# Nanobody substitutions against a polymerase beta nucleotidyltransferase domain

The surface this nanobody covers consists mainly of an acidic helix, the loop that follows it and an adjoining beta strand. It belongs to the target, a polymerase beta nucleotidyltransferase domain-containing protein from Spirochaetota. All structures and binding changes here are computed predictions, not measurements.

Target sequence: MKPKPDALDIGLGPGILQKLNGVFVAYEGIEAVVLYGSRAKGTYHAGSDIDITIKGEGITDSLVGKIGEDLDDLLLPYTFDISSWARIDNAELRGHIERVGIVIYQKS

Starting nanobody: ELQLVESGGGLVQAGGSLTVSCAASGFISDFDRLGWSRQAPGKERELVAAIKRDGKIQYADTVKGRFTISRDNAKNTLYLQMNSLKPEDTAMYYCAALDRKFLGGILSYKQYWGQGTQVTVSG

In silico complex, binder last:
């Protein structure tokens, strides 16, 4: 997993990232949110999903669902794949996230 | 696979009204969100209005009070009534349906789009 690159070339403008982070900051249990997939690899197109995994304590399926609803309420033209890092069992997916993941939100 | 077909676009004078429709090839009652997006030339696509599964309705600030989204589940049709139209409402209008599923601990969206209908507001 790597920190933010020198330039944010994930196809999401700074205003969009600010709106996303406004959702995440409302949830005390979130320690970090990690972007992966085509946007993290730089292979995205304008309609690509936003693939994120959430690190923290108590990141249950119910909480992931609530975060998804809040992101949906932003009325953005993007769709999301949202998971809890702790609950990912697939070794290939975990390896991918560790190699290419970009932290887009970090709890202060 | 769900197909969405928009219709009802056209040329309208500023201040006028227009209704666009979206016919679906399957049941729309089961989707997590139904909505309208628009894209003007040289701009990013923006969501205009949405209906959630629980019936909650949300609008972009730029259209609040002027546009009304509605659905007819029996006809599998989504509507957008547009009143007090302005030249800046000129865009291709797209119908969308979104379904959310938990699969393997991942909440994923599956999104369906129509081909769009053009609305042009002259003025």

Numbering is sequential along each chain and follows no antibody scheme. In the starting model, binder Arg33, Lys52 and Arg100 form salt bridges with the helix acids Glu69, Asp72 and Asp73, while CDR3 runs along target strand residues Thr79 to Ser83. Each variant makes one substitution in the working design, the best so far, and is compared with it.

1. In what direction, if any, would Leu98→Ser in CDR3 move binding to the target? Result: No clear direction; predicted binding stays about level. Leucine only grazes target Thr79, whereas serine hydrogen-bonds to target Asp72. Elsewhere, binder Trp113 gains packing against target Pro77, but binder Phe102 loses target Val64, among other shifts. The gains and losses may cancel, and the working design keeps Leu98.

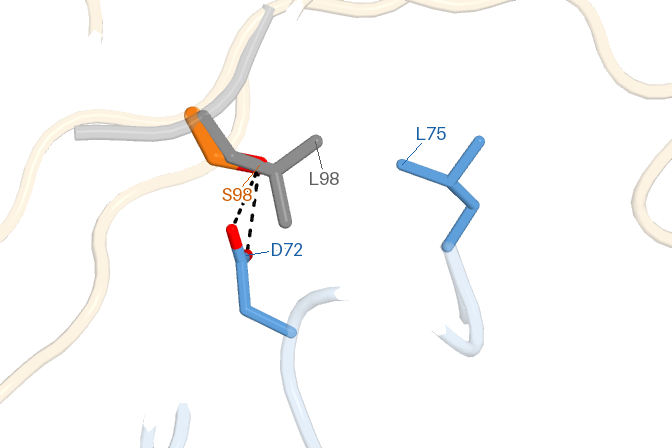
Leu98→Ser, with the old binder laid onto the new pose, the old side chain gray, the new one orange, and target Asp72 and Leu75 blue. Here and below, any dashes link polar atoms that lie close in one sampled model; some don't hold up in repeat predictions, and the text doesn't count them.

2. Would you rate Tyr109→Gln in CDR3 as positive, negative or null for affinity? Result: Positive, by prediction. Both residues rest against target Thr79 and Phe80 and pair backbone to backbone with Phe80. Glutamine trades tyrosine's hydrogen bond to the target Gly68 backbone for bonds to Asp72 and the Phe80 backbone. Its amide appears well suited to linking helix and strand, although binder Arg33 loses its salt bridge to target Asp72. Gln109 enters the working design.

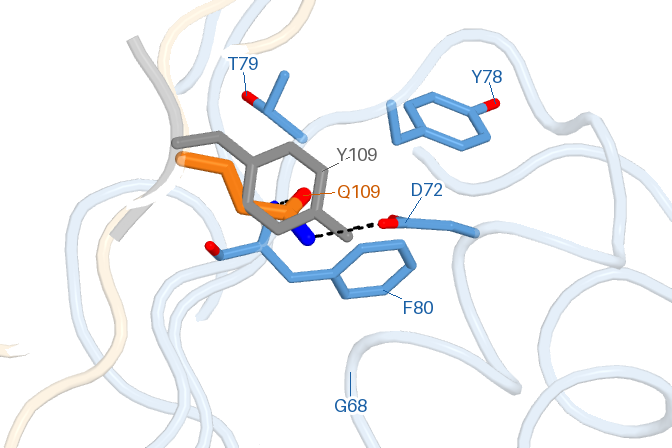
Tyr109→Gln beside target Gly68, Asp72, Tyr78, Thr79 and Phe80.

3. Would you expect Arg100→Leu in CDR3 to help this binder engage the target? Result: No, it is predicted to hinder engagement. Arginine lies against target Glu69 and forms salt bridges with Glu69 and Asp72, while uncharged leucine finds no lasting contact. Binder Gln109 also loses its bond to Asp72. New salt bridges to that acid from binder Arg33 and Lys52 apparently cannot compensate, and Arg100 stays.

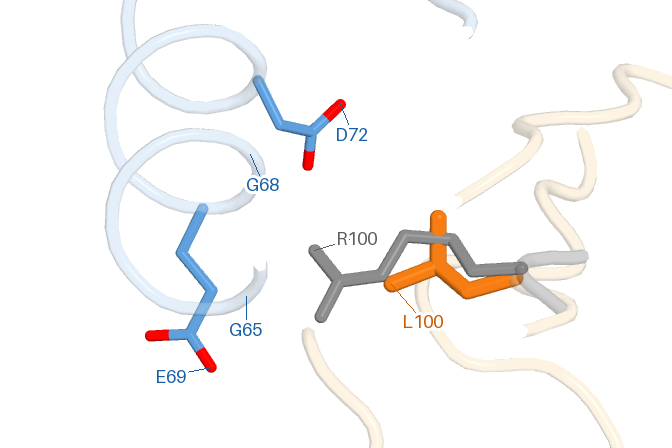
Arg100→Leu beside target Gly65, Gly68, Glu69 and Asp72.

4. Which way, if at all, would Phe102→Asn in CDR3 move binding? Result: Downward, in the model. The phenyl ring covers target Asp61 and Val64 on the helix, but asparagine only brushes Asp61. Binder Leu107 also loses its packing against target Ile82. A small polar amide is probably a poor cover for the nonpolar valine. Phe102 stays.

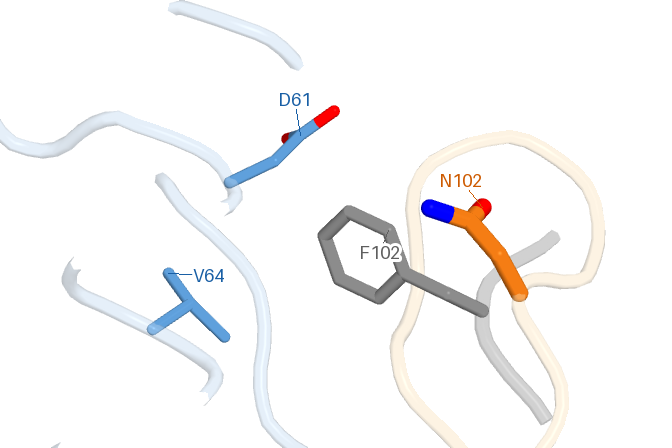
Phe102→Asn beside target Asp61 and Val64.

5. Is Arg100→Pro positive, negative or null for affinity? Result: Negative, as computed. Like leucine, proline makes no steady contact, and the salt bridges from this position to target Glu69 and Asp72 disappear. Binder Gln109 again loses its bond to Asp72. Proline may also constrain the loop, but the missing long, positive side chain would explain both replacements. Arg100 is retained.

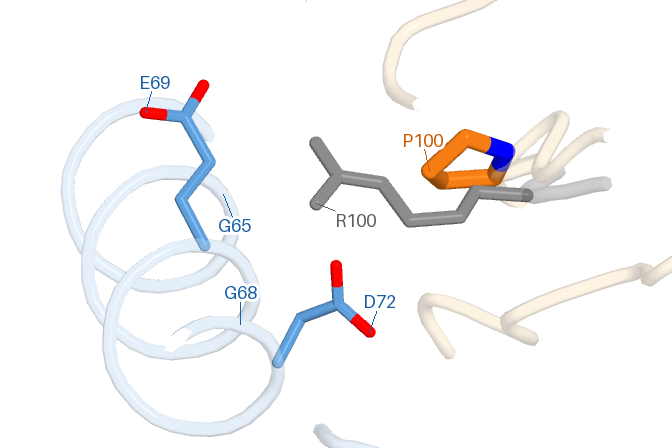
Arg100→Pro with target Gly65, Gly68, Glu69 and Asp72.

6. Would you expect Ile106→Val in CDR3 to help engagement? Result: No, modelled engagement seems essentially unaffected. Valine sits against target Asp81 and Ser83 just as isoleucine does. Both are nonpolar and branch close to the backbone, so the extra carbon of isoleucine appears to add little. The working design keeps Ile106.

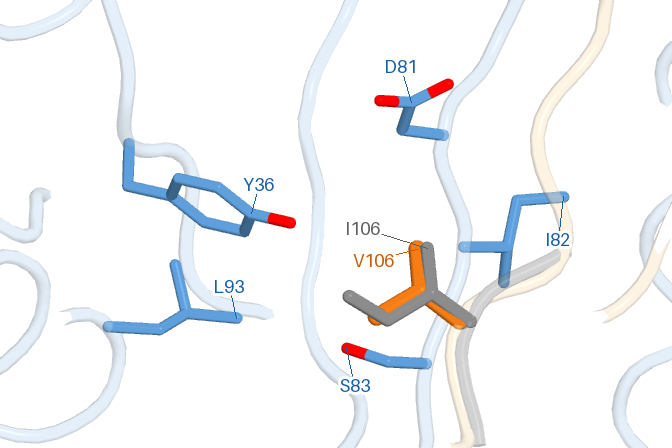
Ile106→Val beside target Tyr36, Asp81, Ile82, Ser83 and Leu93.

7. In what direction, if any, would Phe102→Tyr move binding? Result: Neither; predicted binding roughly stays put. Packing against target Asp61 and Val64 gives way to a hydrogen bond with the Asp61 backbone, and binder Ile106 picks up target Leu93. These new contacts plausibly offset the lost packing. Phe102 remains in the working design.

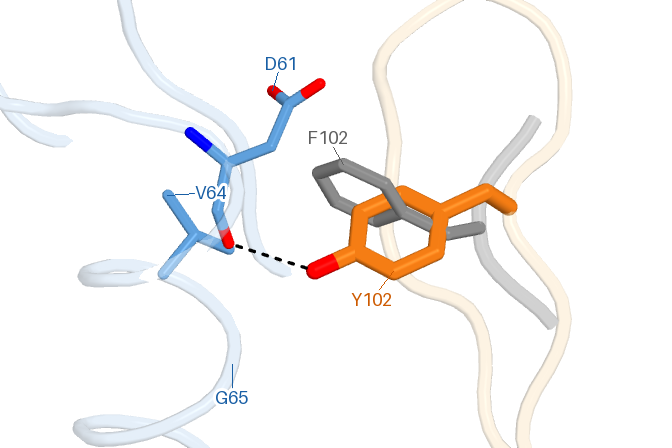
Phe102→Tyr with target Asp61, Val64 and Gly65.

8. Would you rate Tyr59→Arg in CDR2 as positive, negative or null for affinity? Result: Negative, the model suggests. Tyrosine only skims target Leu75, and arginine has no consistent target contact. Neighbouring binder Gln58 loses its hydrogen bond to the target Asp73 backbone. The contacts do not clearly explain the decline, though tyrosine may help support this part of the nanobody. Tyr59 stays.

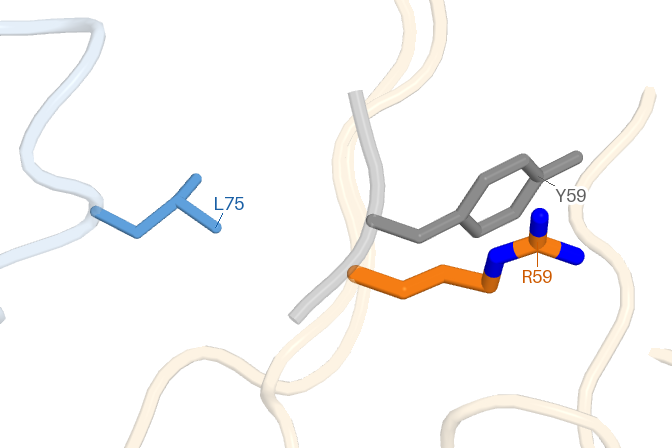
Tyr59→Arg with target Leu75.

9. Should Gln111→Ser in CDR3 help the binder engage the target? Result: No, it is expected to hinder engagement. Glutamine leans on target Thr79 at the start of the strand, whereas serine scarcely reaches it. Both are polar, so the shorter reach is the likelier cause. Gln111 is kept.

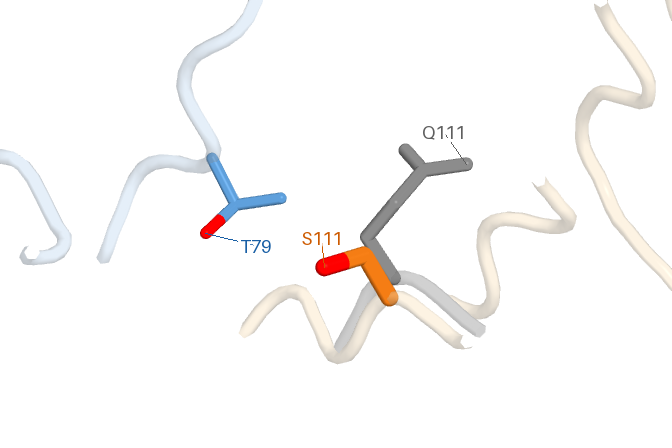
Gln111→Ser with target Thr79.

10. Which way, if at all, would Gln58→Tyr in CDR2 move binding? Result: Downward, by prediction. Glutamine packs against target Asp73 and bonds to its backbone; tyrosine settles on target Leu75 instead. Target Asp72 gains a salt bridge from binder Arg33 but loses its salt bridge with binder Arg100 and its hydrogen bond with Gln109. The bulky ring may shift the binder enough to disturb that network. Gln58 stays.

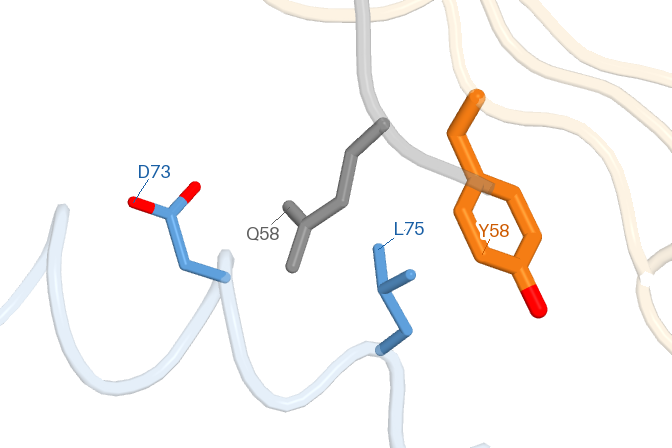
Gln58→Tyr beside target Asp73 and Leu75.

11. Is Phe102→Trp positive, negative or null for affinity? Result: Positive, as modelled. Tryptophan lies against the same target residues as phenylalanine, Asp61 and Val64. Its larger ring system probably covers them more fully, though no new partner confirms this. The gain comes despite lost packing between binder Ile106 and target Ser83, and between binder Leu107 and target Ile82. Trp102 joins Gln109 in the working design.

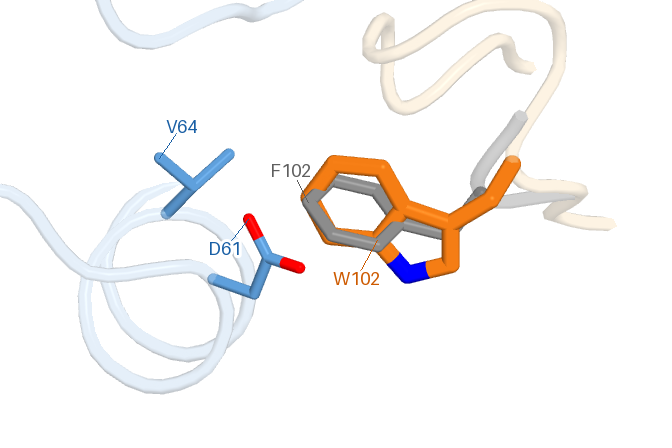
Phe102→Trp beside target Asp61 and Val64.

12. Would you expect Ser108→Tyr in CDR3 to help engagement? Result: No, predicted engagement weakens. Serine's hydrogen bond to target Asp81 is replaced by ring packing. Binder Gln109 loses its backbone pairing with target Phe80, and its backbone bonds to Asp81 instead. The large ring seems to upset the alignment along the strand, even though binder Ile106 gains contact with target Ser83 and Leu93. Ser108 stays.

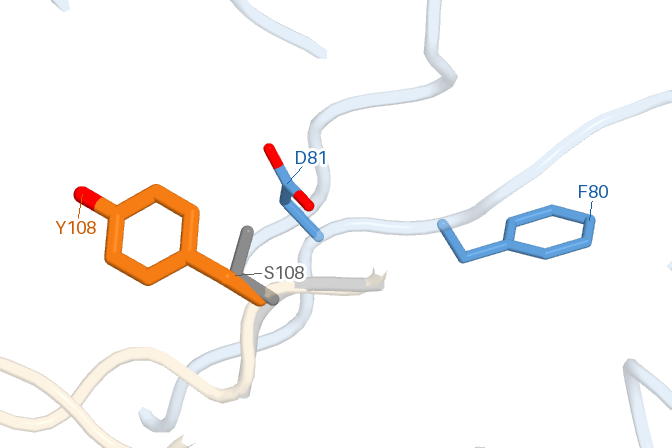
Ser108→Tyr beside target Phe80 and Asp81.

13. In what direction, if any, would Leu98→Ile move binding? Result: Downward, as computed. Leucine now lightly touches target Asp72 and Thr79, while isoleucine presses against Asp72 and Leu75, and binder Arg33 gains salt bridges. However, binder Ser108 loses its bond to target Asp81, and binder Gln109 its backbone pairing with target Phe80. Branching nearer the backbone may add helix contact at the expense of the strand. Leu98 is kept.

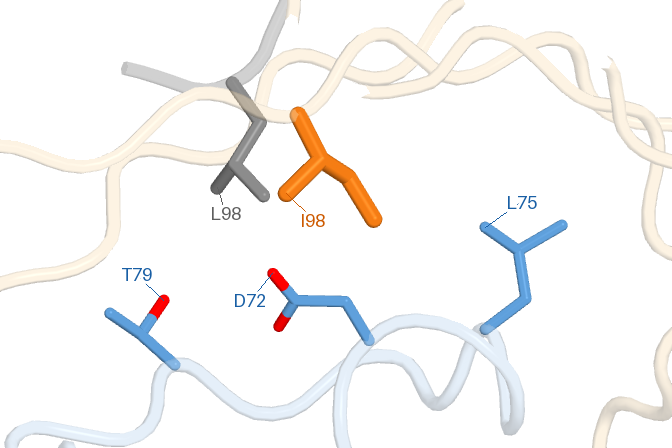
Leu98→Ile with target Asp72, Leu75 and Thr79.

14. Would you rate Ser108→Gly as positive, negative or null for affinity? Result: Negative, in the prediction. With no hydroxyl, glycine gives up the hydrogen bond to target Asp81 and only grazes Phe80 and Asp81. Renewed packing of binder Gln111 against target Thr79 does not make up for it. Since tyrosine loses the same bond, serine's well-placed hydroxyl probably matters, and Ser108 remains.

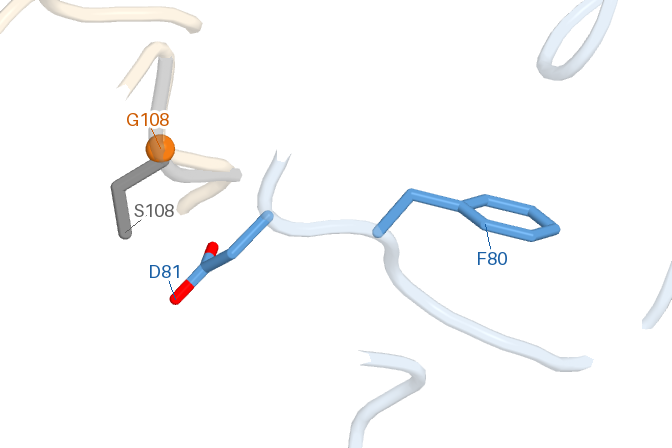
Ser108→Gly with target Phe80 and Asp81.

15. Should Ile106→Pro help the binder engage the target? Result: No, it is predicted to hinder engagement severely. Isoleucine rests against target Asp81, but the proline variant cannot be placed reliably on the target, so its contacts are unknown. Because valine is tolerated, a plausible cause is that proline distorts the backbone next to binder Leu107, which pairs with target Ile82. Ile106 stays.

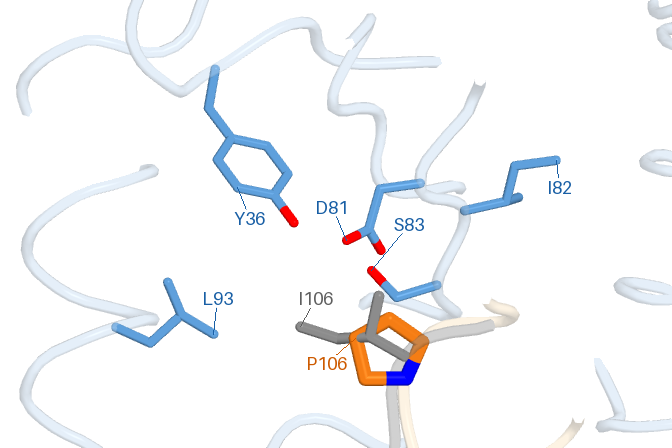
Ile106→Pro with target Tyr36, Asp81, Ile82, Ser83 and Leu93.

16. Which way, if at all, would Trp102→His move binding? Result: Downward, the model indicates. Tryptophan's packing against target Asp61 and Val64 dwindles to a faint touch on Asp61, much as with asparagine. Histidine is aromatic, but its ring is probably too small and polar for this patch. Trp102 is retained.

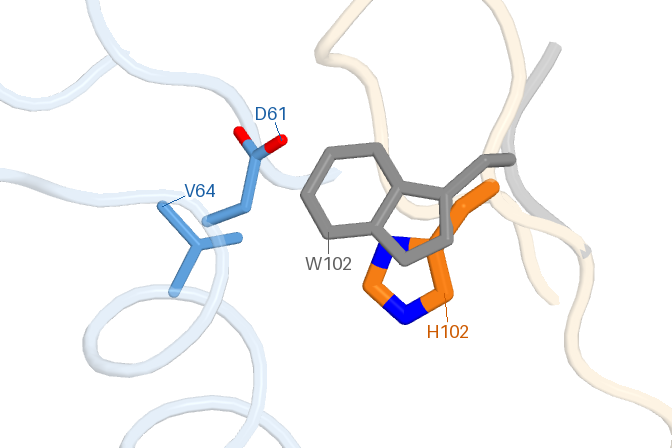
Trp102→His with target Asp61 and Val64.

17. Is Gln58→Asn positive, negative or null for affinity? Result: Positive, by prediction. Glutamine now packs against target Asp73 and Leu75 and bonds to the Asp73 backbone. Asparagine keeps only the Leu75 contact, while binder Lys52 gains a hydrogen bond to the target Glu69 backbone. The shorter amide may let CDR2 sit better against the helix, and the Asp73 bond appears dispensable. Asn58 enters the working design.

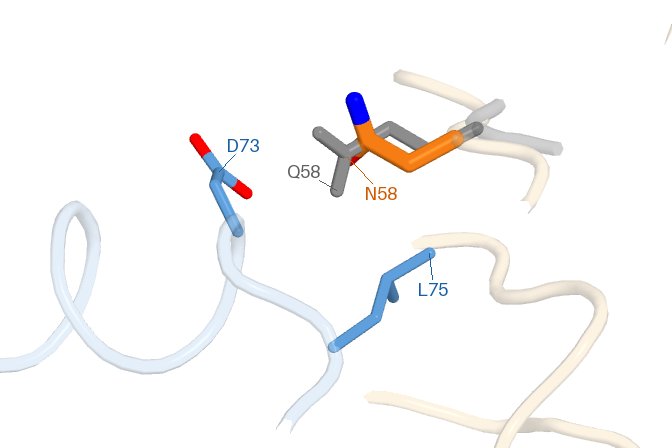
Gln58→Asn with target Asp73 and Leu75.

The best design overall combines Tyr109→Gln, Phe102→Trp and Gln58→Asn. Its predicted binding is far better than that of the starting nanobody, although confidence in the modelled interface is only moderate.

Final nanobody: ELQLVESGGGLVQAGGSLTVSCAASGFISDFDRLGWSRQAPGKERELVAAIKRDGKINYADTVKGRFTISRDNAKNTLYLQMNSLKPEDTAMYYCAALDRKWLGGILSQKQYWGQGTQVTVSG

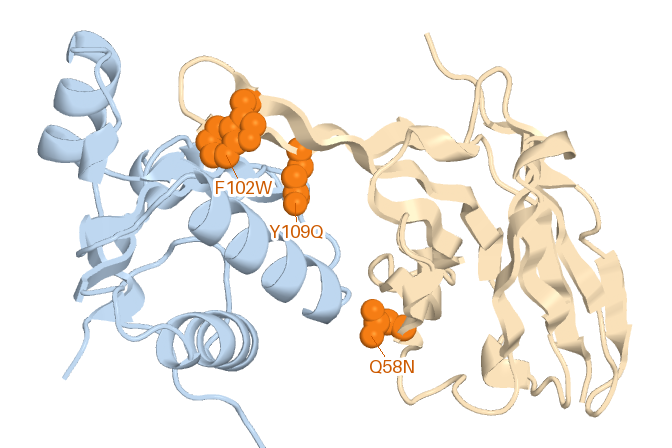
The whole final complex, with the target pale blue, the binder pale orange and the side chains that differ from the start as orange spheres.

Along the target strand, the predictions favor a CDR3 that pairs backbone to backbone, binder Leu107 with target Ile82 and binder Gln109 with target Phe80. They favor isoleucine or valine at binder position 106, serine at 108 to bond with target Asp81, and glutamine at 109 to reach across to target Asp72. At binder position 111, glutamine is preferred to the shorter serine.

Along the helix and loop, they favor a large aromatic at binder position 102, best of all tryptophan, over target Asp61 and Val64. Positive side chains meet the acids: binder Arg100 with target Glu69 and Asp72, and binder Lys52 and Lys56, neither of which is varied here, with target Asp73. A compact asparagine at binder position 58 joins framework Leu47 against target Leu75.

The predictions argue against proline at binder position 106 above all. They also disfavor uncharged replacements for Arg100, smaller polar residues at 102, tyrosine at 58 or 108, glycine at 108, isoleucine at 98 and arginine at 59.